Tuning a nanobody against a Toprim domain-containing protein

Target, a Toprim domain-containing protein or one domain of it: MRRNLLITETTMKGKGSQKQARLERLKNEIVDYVATTPGASAADIVAFLSNERKMRNHGLTTRKVGLFIPRYLSEMINFRLDSSTGKRIYHLAS

Starting nanobody: EVQLVESGGGLVQPGGSLRLSCAASDYPVSLLNTGWYRQAPGKGREFVAAISDGGRIYYADSVKGRFTISRDNSKNTVYLQMNSLRAEDTAVYYCAALLKGKPLRLYWGQGTQVTVSS

Co-folded model of the target and the binder:
């Protein structure tokens, strides 16, 4: 195949590269928070990352975090269920 | 490949002190988020303390005021000074290092045993 219209390929490539960079930053920020915060819930992660201003434009929710972690960070983050609330409490995988 | 070697564990009486060392090799410790975790028998591994690559320091509530984390970049080593030790501090202590980047890398040491017993 061809990579063709230079403008179109350059635009798509740049957009994909920005999307990948945002994904990698989100991975880094979640792992960093979980690594330093005992008893971290999805709500705690959302609140912390949103308040750091650089993550406000990610539109994070507890549902998004709950889906993101097992999809992208399963090798690095695990959880236990809090017996009183049933919520996931995240910690680094061993 | 980052390698971490813990040392300094041992048997100590309640109220005593120990200093743990985590020597990093093959990568500057100043560029790592490094922390201490512990695991008591029959329990999950829990966070104790961490120092970020920027020097920000974090402690679990259960150890604040008793434990101090520090970093000596010239020796490529992170320390955990543990004072006023209690029986509930008994655990295997692991050093962990997070290399942020693409890809993210998480490294664990082999652990050092700390036993607080009268």
């Amino acid at each position: 195949m061809r990579r063709n219209l230079l403008i179109t390929e350059t635009t798509m490539k740049g957009k994909g590269s920005q999307k990948q960079a945002r994904l990698e930053r989100l991975k880094n920020e979640i792992v960093d928070y979980v690594a330093t915060t005992p008893g971290a819930s999805a709500a705690d992660i959302v609140a912390f990352l949103s308040n750091e201003r650089k993550m406000r434009n990610h539109g994070l929710t507890t549902r998004k975090v709950g889906l993101f972690i097992p999809r992208y960070l399963s090798e690095m983050i695990n959880f236990r269920l809090d017996s009183s609330t049933g919520k996931r409490i995240y910690h680094l995988a061993s | 490949e980052v390698q971490l070697v813990e040392s300094g564990g041992g048997l100590v009486q309640p109220g005593g002190s120990l200093r743990l060392s985590c020597a990093a090799s093959d990568y500057p410790v100043s560029l790592l988020n490094t922390g201490w975790y512990r695991q008591a028998p029959g329990k999950g591994r829990e966070f104790v303390a961490a120092i970020s690559d920027g020097g920000r320091i974090y402690y679990a509530d259960s150890v604040k005021g008793r434990f101090t984390i520090s970093r000596d970049n010239s020796k490529n080593t992170v320390y955990l000074q543990m004072n006023s030790l209690r029986a509930e501090d008994t655990a295997v202590y692991y050093c962990a290092a997070l290399l942020k980047g693409k890809p993210l890398r998480l490294y664990w040491g082999q652990g050092t045993q700390v036993t607080v017993s009268s």

The site on the target comprises helical residues Q20, E24, K27, N28, V31, D32, A35 and T36, strand residue L92, and loop residues L73, M76, A93 and S94. Numbering runs sequentially along each chain, with no antibody scheme. Nothing here is measured: all structures and effects on binding are computed.

Each design alters the template, meaning the best sequence so far. Changes are always in the binder. The first template is the starting nanobody, which cannot be placed reliably on the target.

1. Does L98M, in CDR3, loosen the binder's hold? Result: Yes, the predicted hold is reduced. Methionine is longer and more flexible than leucine, but neither version has a dependable pose, so contacts cannot explain the loss.

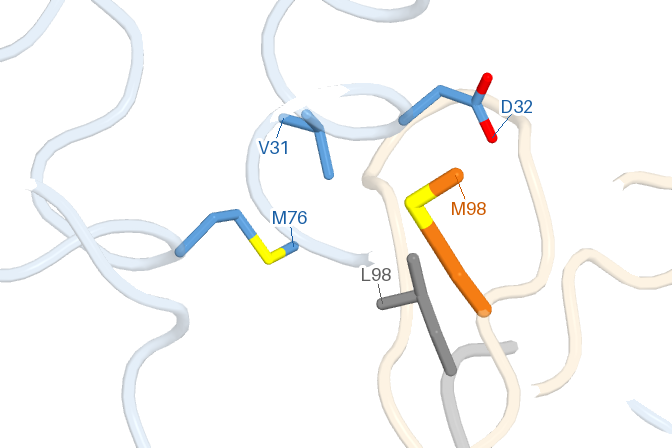
L98M, with the old side chain in gray, the new one in orange and target residues V31, D32 and M76 in blue. These views use one predicted model apiece and draw its polar contacts as dashes; the text goes by what most predictions agree on, which may be fewer bonds.

2. Does K102Y+L106Q, in CDR3, push affinity up or down? Result: Down, by prediction. One change trades a positive charge for an aromatic ring, and the other makes a hydrophobic position polar. Placement remains uncertain, and neither change can be blamed alone.

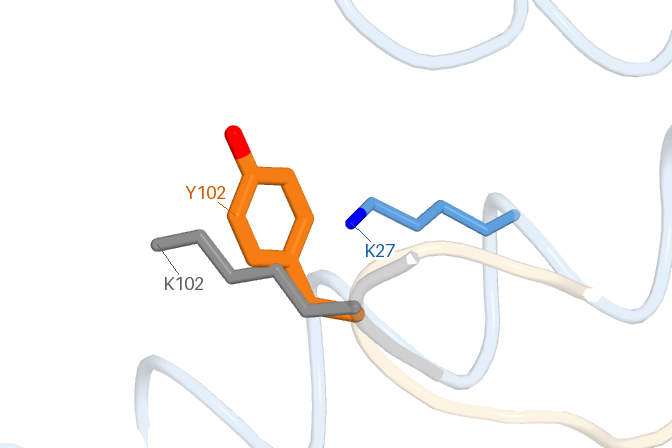
K102Y near target K27, with the old binder laid onto the new pose.

3. Does the CDR3 variant G101I bind more tightly than the template? Result: No, it is expected to bind less tightly. A branched side chain may restrict a loop that glycine leaves flexible, though there are no trustworthy contacts to support this.

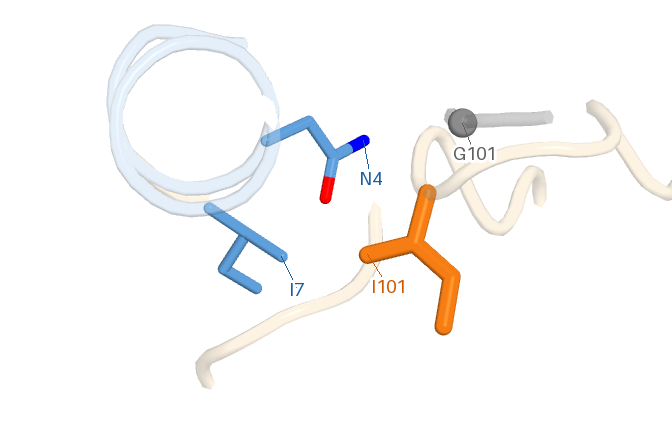
G101I near target N4 and I7, with the old binder superimposed on the new pose.

4. Is Y58N, in CDR2, likely to make the binder stickier? Result: No, predicted binding is about the same. With the pose unresolved for both the ring and the small amide, this says little about what the position needs. The template keeps Y58.

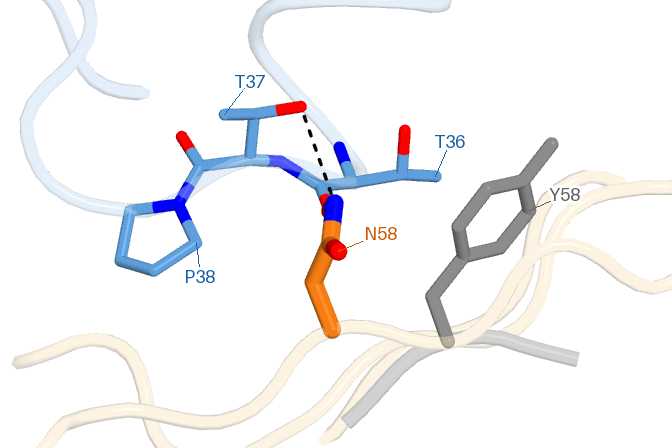
Y58N with target T36, T37 and P38.

5. Does L106M, in CDR3, weaken the hold? Result: Yes, the modelled hold is weaker. The side chain stays hydrophobic and loses its branch, but neither version docks convincingly enough to show why that matters.

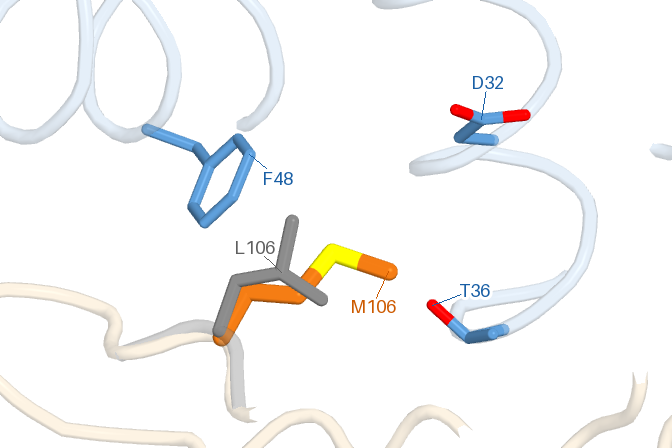
L106M near target D32, T36 and F48, with the old binder laid onto the new pose.

6. Which way does K100R, in CDR3, move affinity? Result: Up, according to the prediction. The lysine version has no reliable placement, whereas R100 rests against target N28 and forms a salt bridge with target D32. Both residues are positive, so the benefit may come from arginine's flat guanidinium group, which can offer a carboxylate two hydrogen bonds. K100R enters the template.

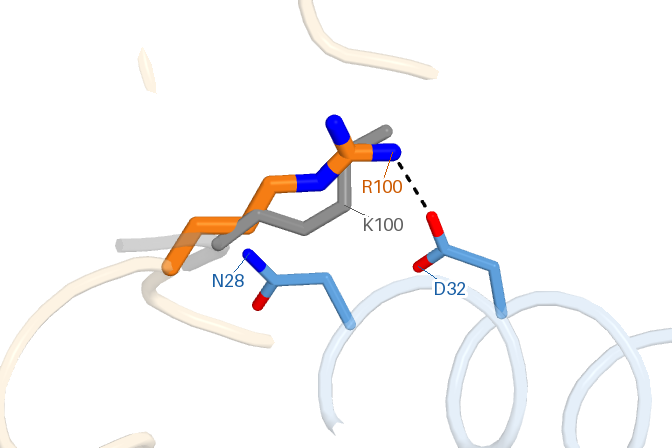
K100R with target N28 and D32.

7. Does the CDR3 variant L104V bind more tightly than the template? Result: No, far less tightly in the model. L104 lies against target K27 and M76, and with valine the pose becomes uncertain. The shorter side chain probably cannot reach across this patch, so L104 stays.

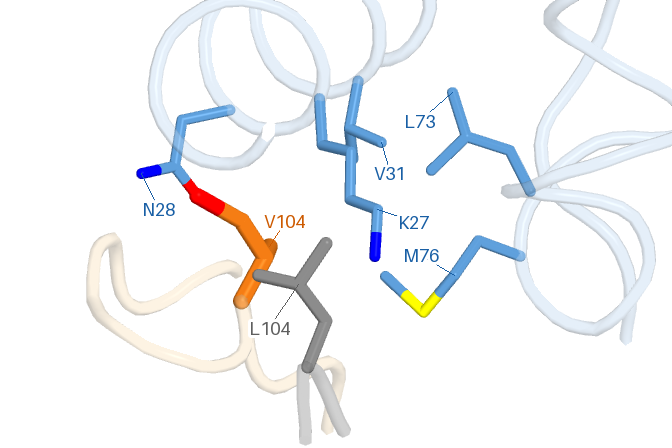
L104V with target K27, N28, V31, L73 and M76.

8. Is S52N, in CDR2, likely to make the binder stickier? Result: Yes, it is predicted to be much stickier. Neither serine nor asparagine touches the target consistently, so direct contacts do not explain the gain. An effect on the loop's own shape is one possibility. S52N joins K100R in the template.

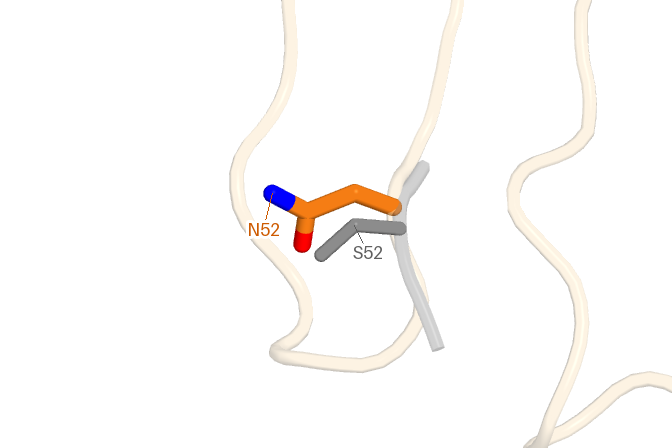
S52N, with no target residue close enough to be drawn.

9. Does the CDR3 reversal R100K reduce the hold? Result: Yes, the computed hold is reduced. In this template R100 forms a salt bridge with target D32. Lysine keeps that bridge and also touches target N28, yet fares worse, which suggests that the geometry of the charge pair matters. R100 stays.

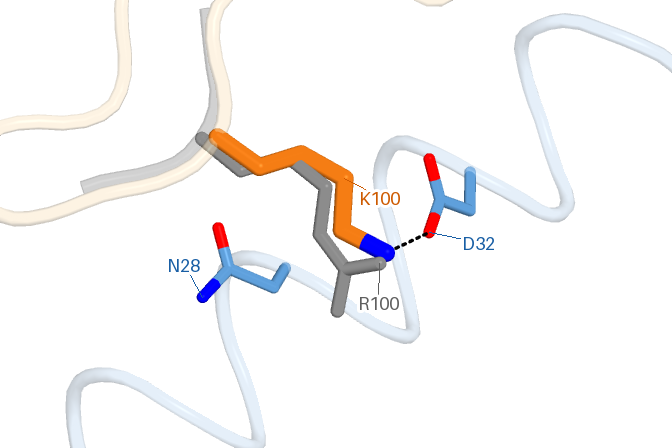
R100K with target N28 and D32.

10. Does Y58L, in CDR2, raise or lower affinity? Result: It lowers predicted affinity sharply. Y58 sits against target T36, while leucine touches target L5 and T36 in a shifted pose. Binder N33 meets target L6 but loses its hydrogen bond to D32, and binder F47 parts from target P38. The rearrangement seems to cost more than the new packing returns, and Y58 stays.

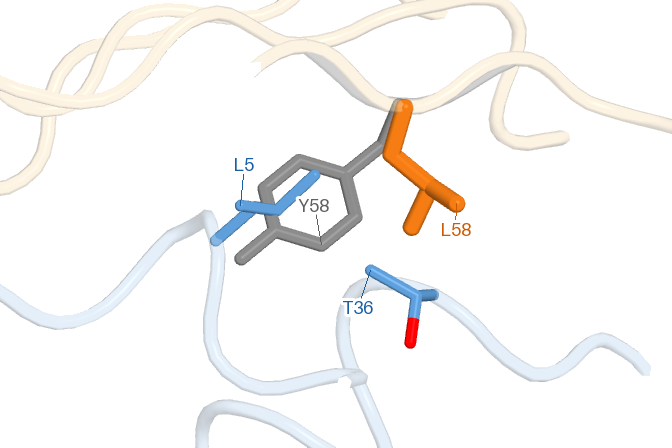
Y58L near target L5 and T36, with the old binder superimposed on the new pose.

11. Does N33L+Y58P, spanning CDR1 and CDR2, bind more tightly than the template? Result: No, it is predicted to bind less tightly. N33 hydrogen-bonds to target D32, whereas leucine only leans on it. Proline, like tyrosine, touches target T36. Depriving a carboxylate of a polar partner could hurt, as could constraining the CDR2 backbone, and this design cannot separate the two.

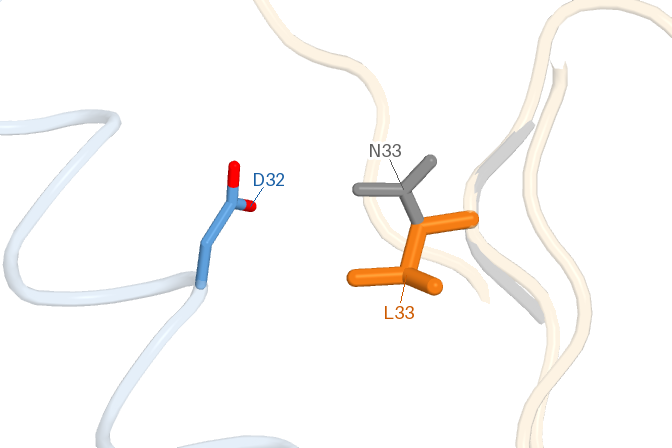
N33L with target D32.

12. Is N33R, in CDR1, likely to make the binder stickier? Result: No, it is modelled as far less sticky. The hydrogen bond to target D32 gives way to packing and a salt bridge with the same residue, and binder R100 gains a hydrogen bond to target N28. These apparent gains do not account for the outcome. Perhaps a second arginine crowds an aspartate already paired with R100.

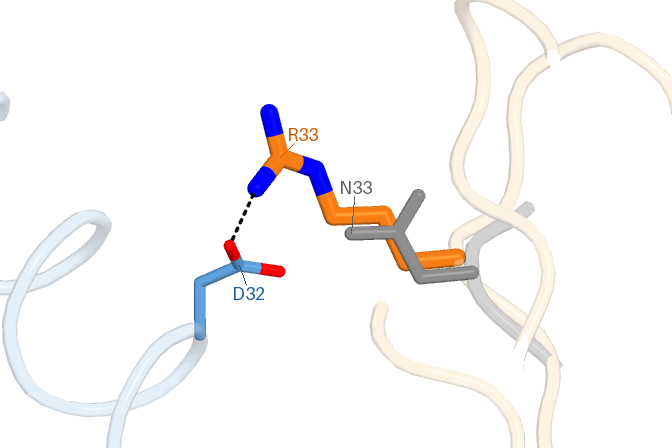
N33R with target D32.

13. Does Y58D, in CDR2, loosen the hold? Result: Yes, the predicted hold is greatly reduced. Tyrosine rests on target T36, but the aspartate variant has no dependable pose. A short acidic side chain may both lose that packing and be unwelcome near a helix bearing target D32.

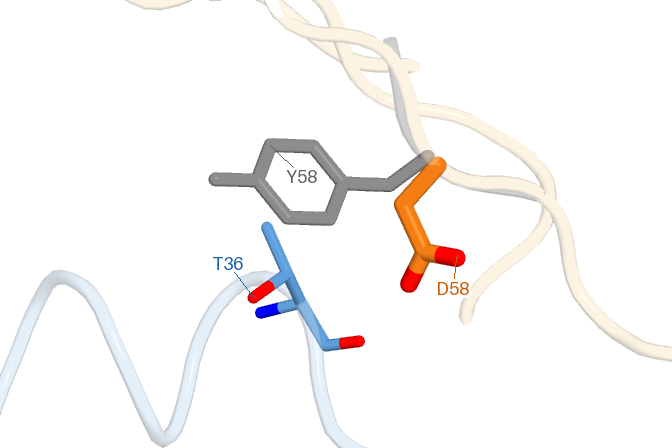
Y58D near target T36, with the variant laid onto the earlier design's pose.

14. Does K102L+L106W, in CDR3, push affinity up or down? Result: Far down, by prediction. In the template, K102 touches target E24 and L106 touches target L92, while the variant cannot be placed reliably. Removing a positive charge beside a glutamate may be costly, and tryptophan may be too bulky, but neither change is tested alone.

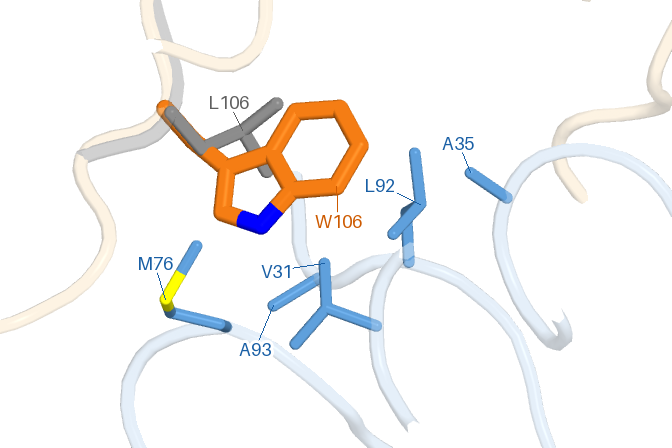
L106W near target V31, A35, M76, L92 and A93, with the variant laid onto the earlier design's pose.

15. Does the CDR3 variant L104K bind more tightly than the template? Result: No, less tightly in the model. Leucine here contacts target K27, V31 and M76. Lysine keeps only M76, which binder L98 now also reaches. A charged tip probably suits this patch poorly, especially beside target K27. Together with L104V, this suggests a need for both reach and hydrophobicity.

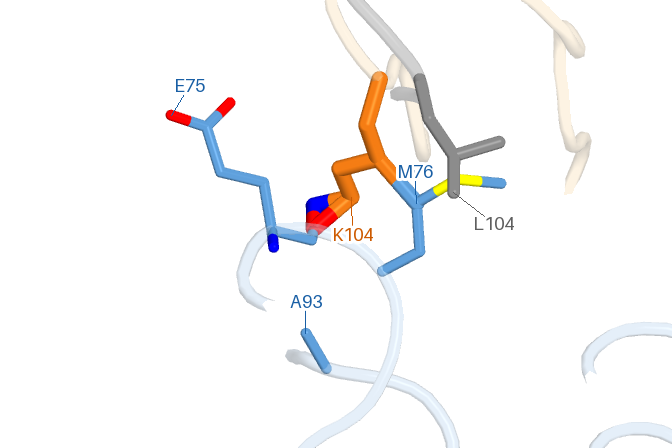
L104K near target E75, M76 and A93, with the old binder laid onto the new pose.

16. Is L98G, in CDR3, likely to make the binder stickier? Result: No, it is expected to be much less sticky. L98 presses against target V31, and with glycine no reliable pose remains. Removing the side chain probably leaves a gap and may also slacken the loop. The template still carries only S52N+K100R.

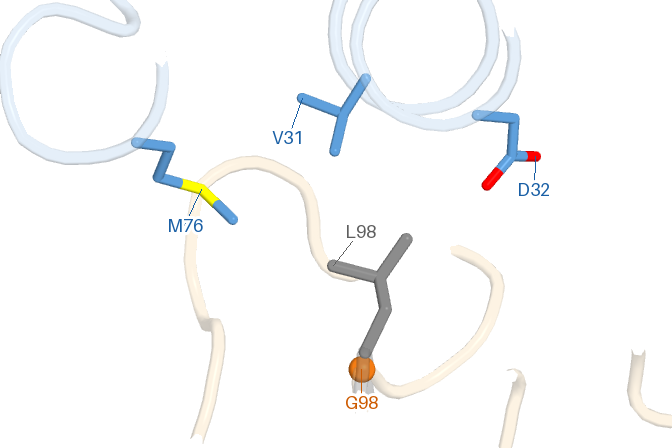
L98G near target V31, D32 and M76, with the variant superimposed on the earlier design's pose.

17. Does Y58R+L98I, spanning CDR2 and CDR3, weaken the hold? Result: No, the predicted hold becomes much firmer. Position 58 still meets target T36, and position 98 still meets target V31. Binder L106 gains a contact with target M76, while binder F47 loses one with target P38. Arginine's long stem may replace the ring's packing, and isoleucine may seat CDR3 better, but neither earns the credit alone. Both enter the template.

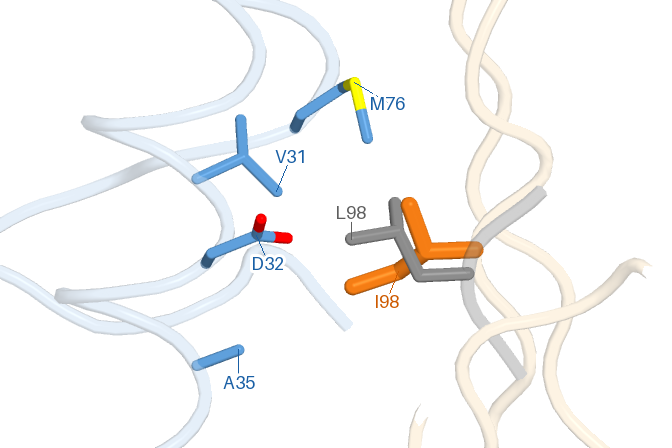
L98I with target V31, D32, A35 and M76.

The best design overall is S52N+Y58R+L98I+K100R, which has a confidently modelled interface and is predicted to bind far better than the starting nanobody.

Final sequence: EVQLVESGGGLVQPGGSLRLSCAASDYPVSLLNTGWYRQAPGKGREFVAAINDGGRIRYADSVKGRFTISRDNSKNTVYLQMNSLRAEDTAVYYCAAILRGKPLRLYWGQGTQVTVSS

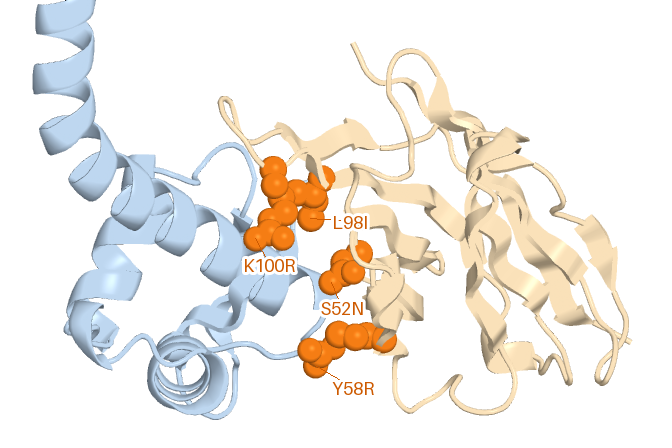
The whole final complex, with the target in pale blue, the binder in pale orange and the side chains that differ from the start as orange spheres.

What does this target want from a binder? Around target D32, the predictions favor one charged and one neutral partner: binder R100 supplies the salt bridge and rests on target N28, while binder N33 supplies a hydrogen bond. Lysine at 100 and arginine at 33 both fare worse, even though each forms a salt bridge.

Over the hydrophobic patch, the predictions favor medium-sized aliphatic side chains in CDR3, with I98 on target V31, L104 on target K27 and M76, and L106 on target M76 and L92. Binder K102 extends the interface to target Q20 and E24. Framework aromatics also take part, though no change tests them. Binder Y37 contacts target A35 and L92, F47 contacts target T36, and W108 contacts target L92 and S94. Y37 and W108 also hydrogen-bond to the target backbone, at A35 and A93 respectively.

In CDR2, the predictions favor asparagine at 52, despite its lack of steady contact, and a large side chain at 58 against target T36, either tyrosine or, in combination with I98, arginine. They disfavor leucine or aspartate at 58, glycine at 98, valine or lysine at 104, and the pairs N33L+Y58P and K102L+L106W.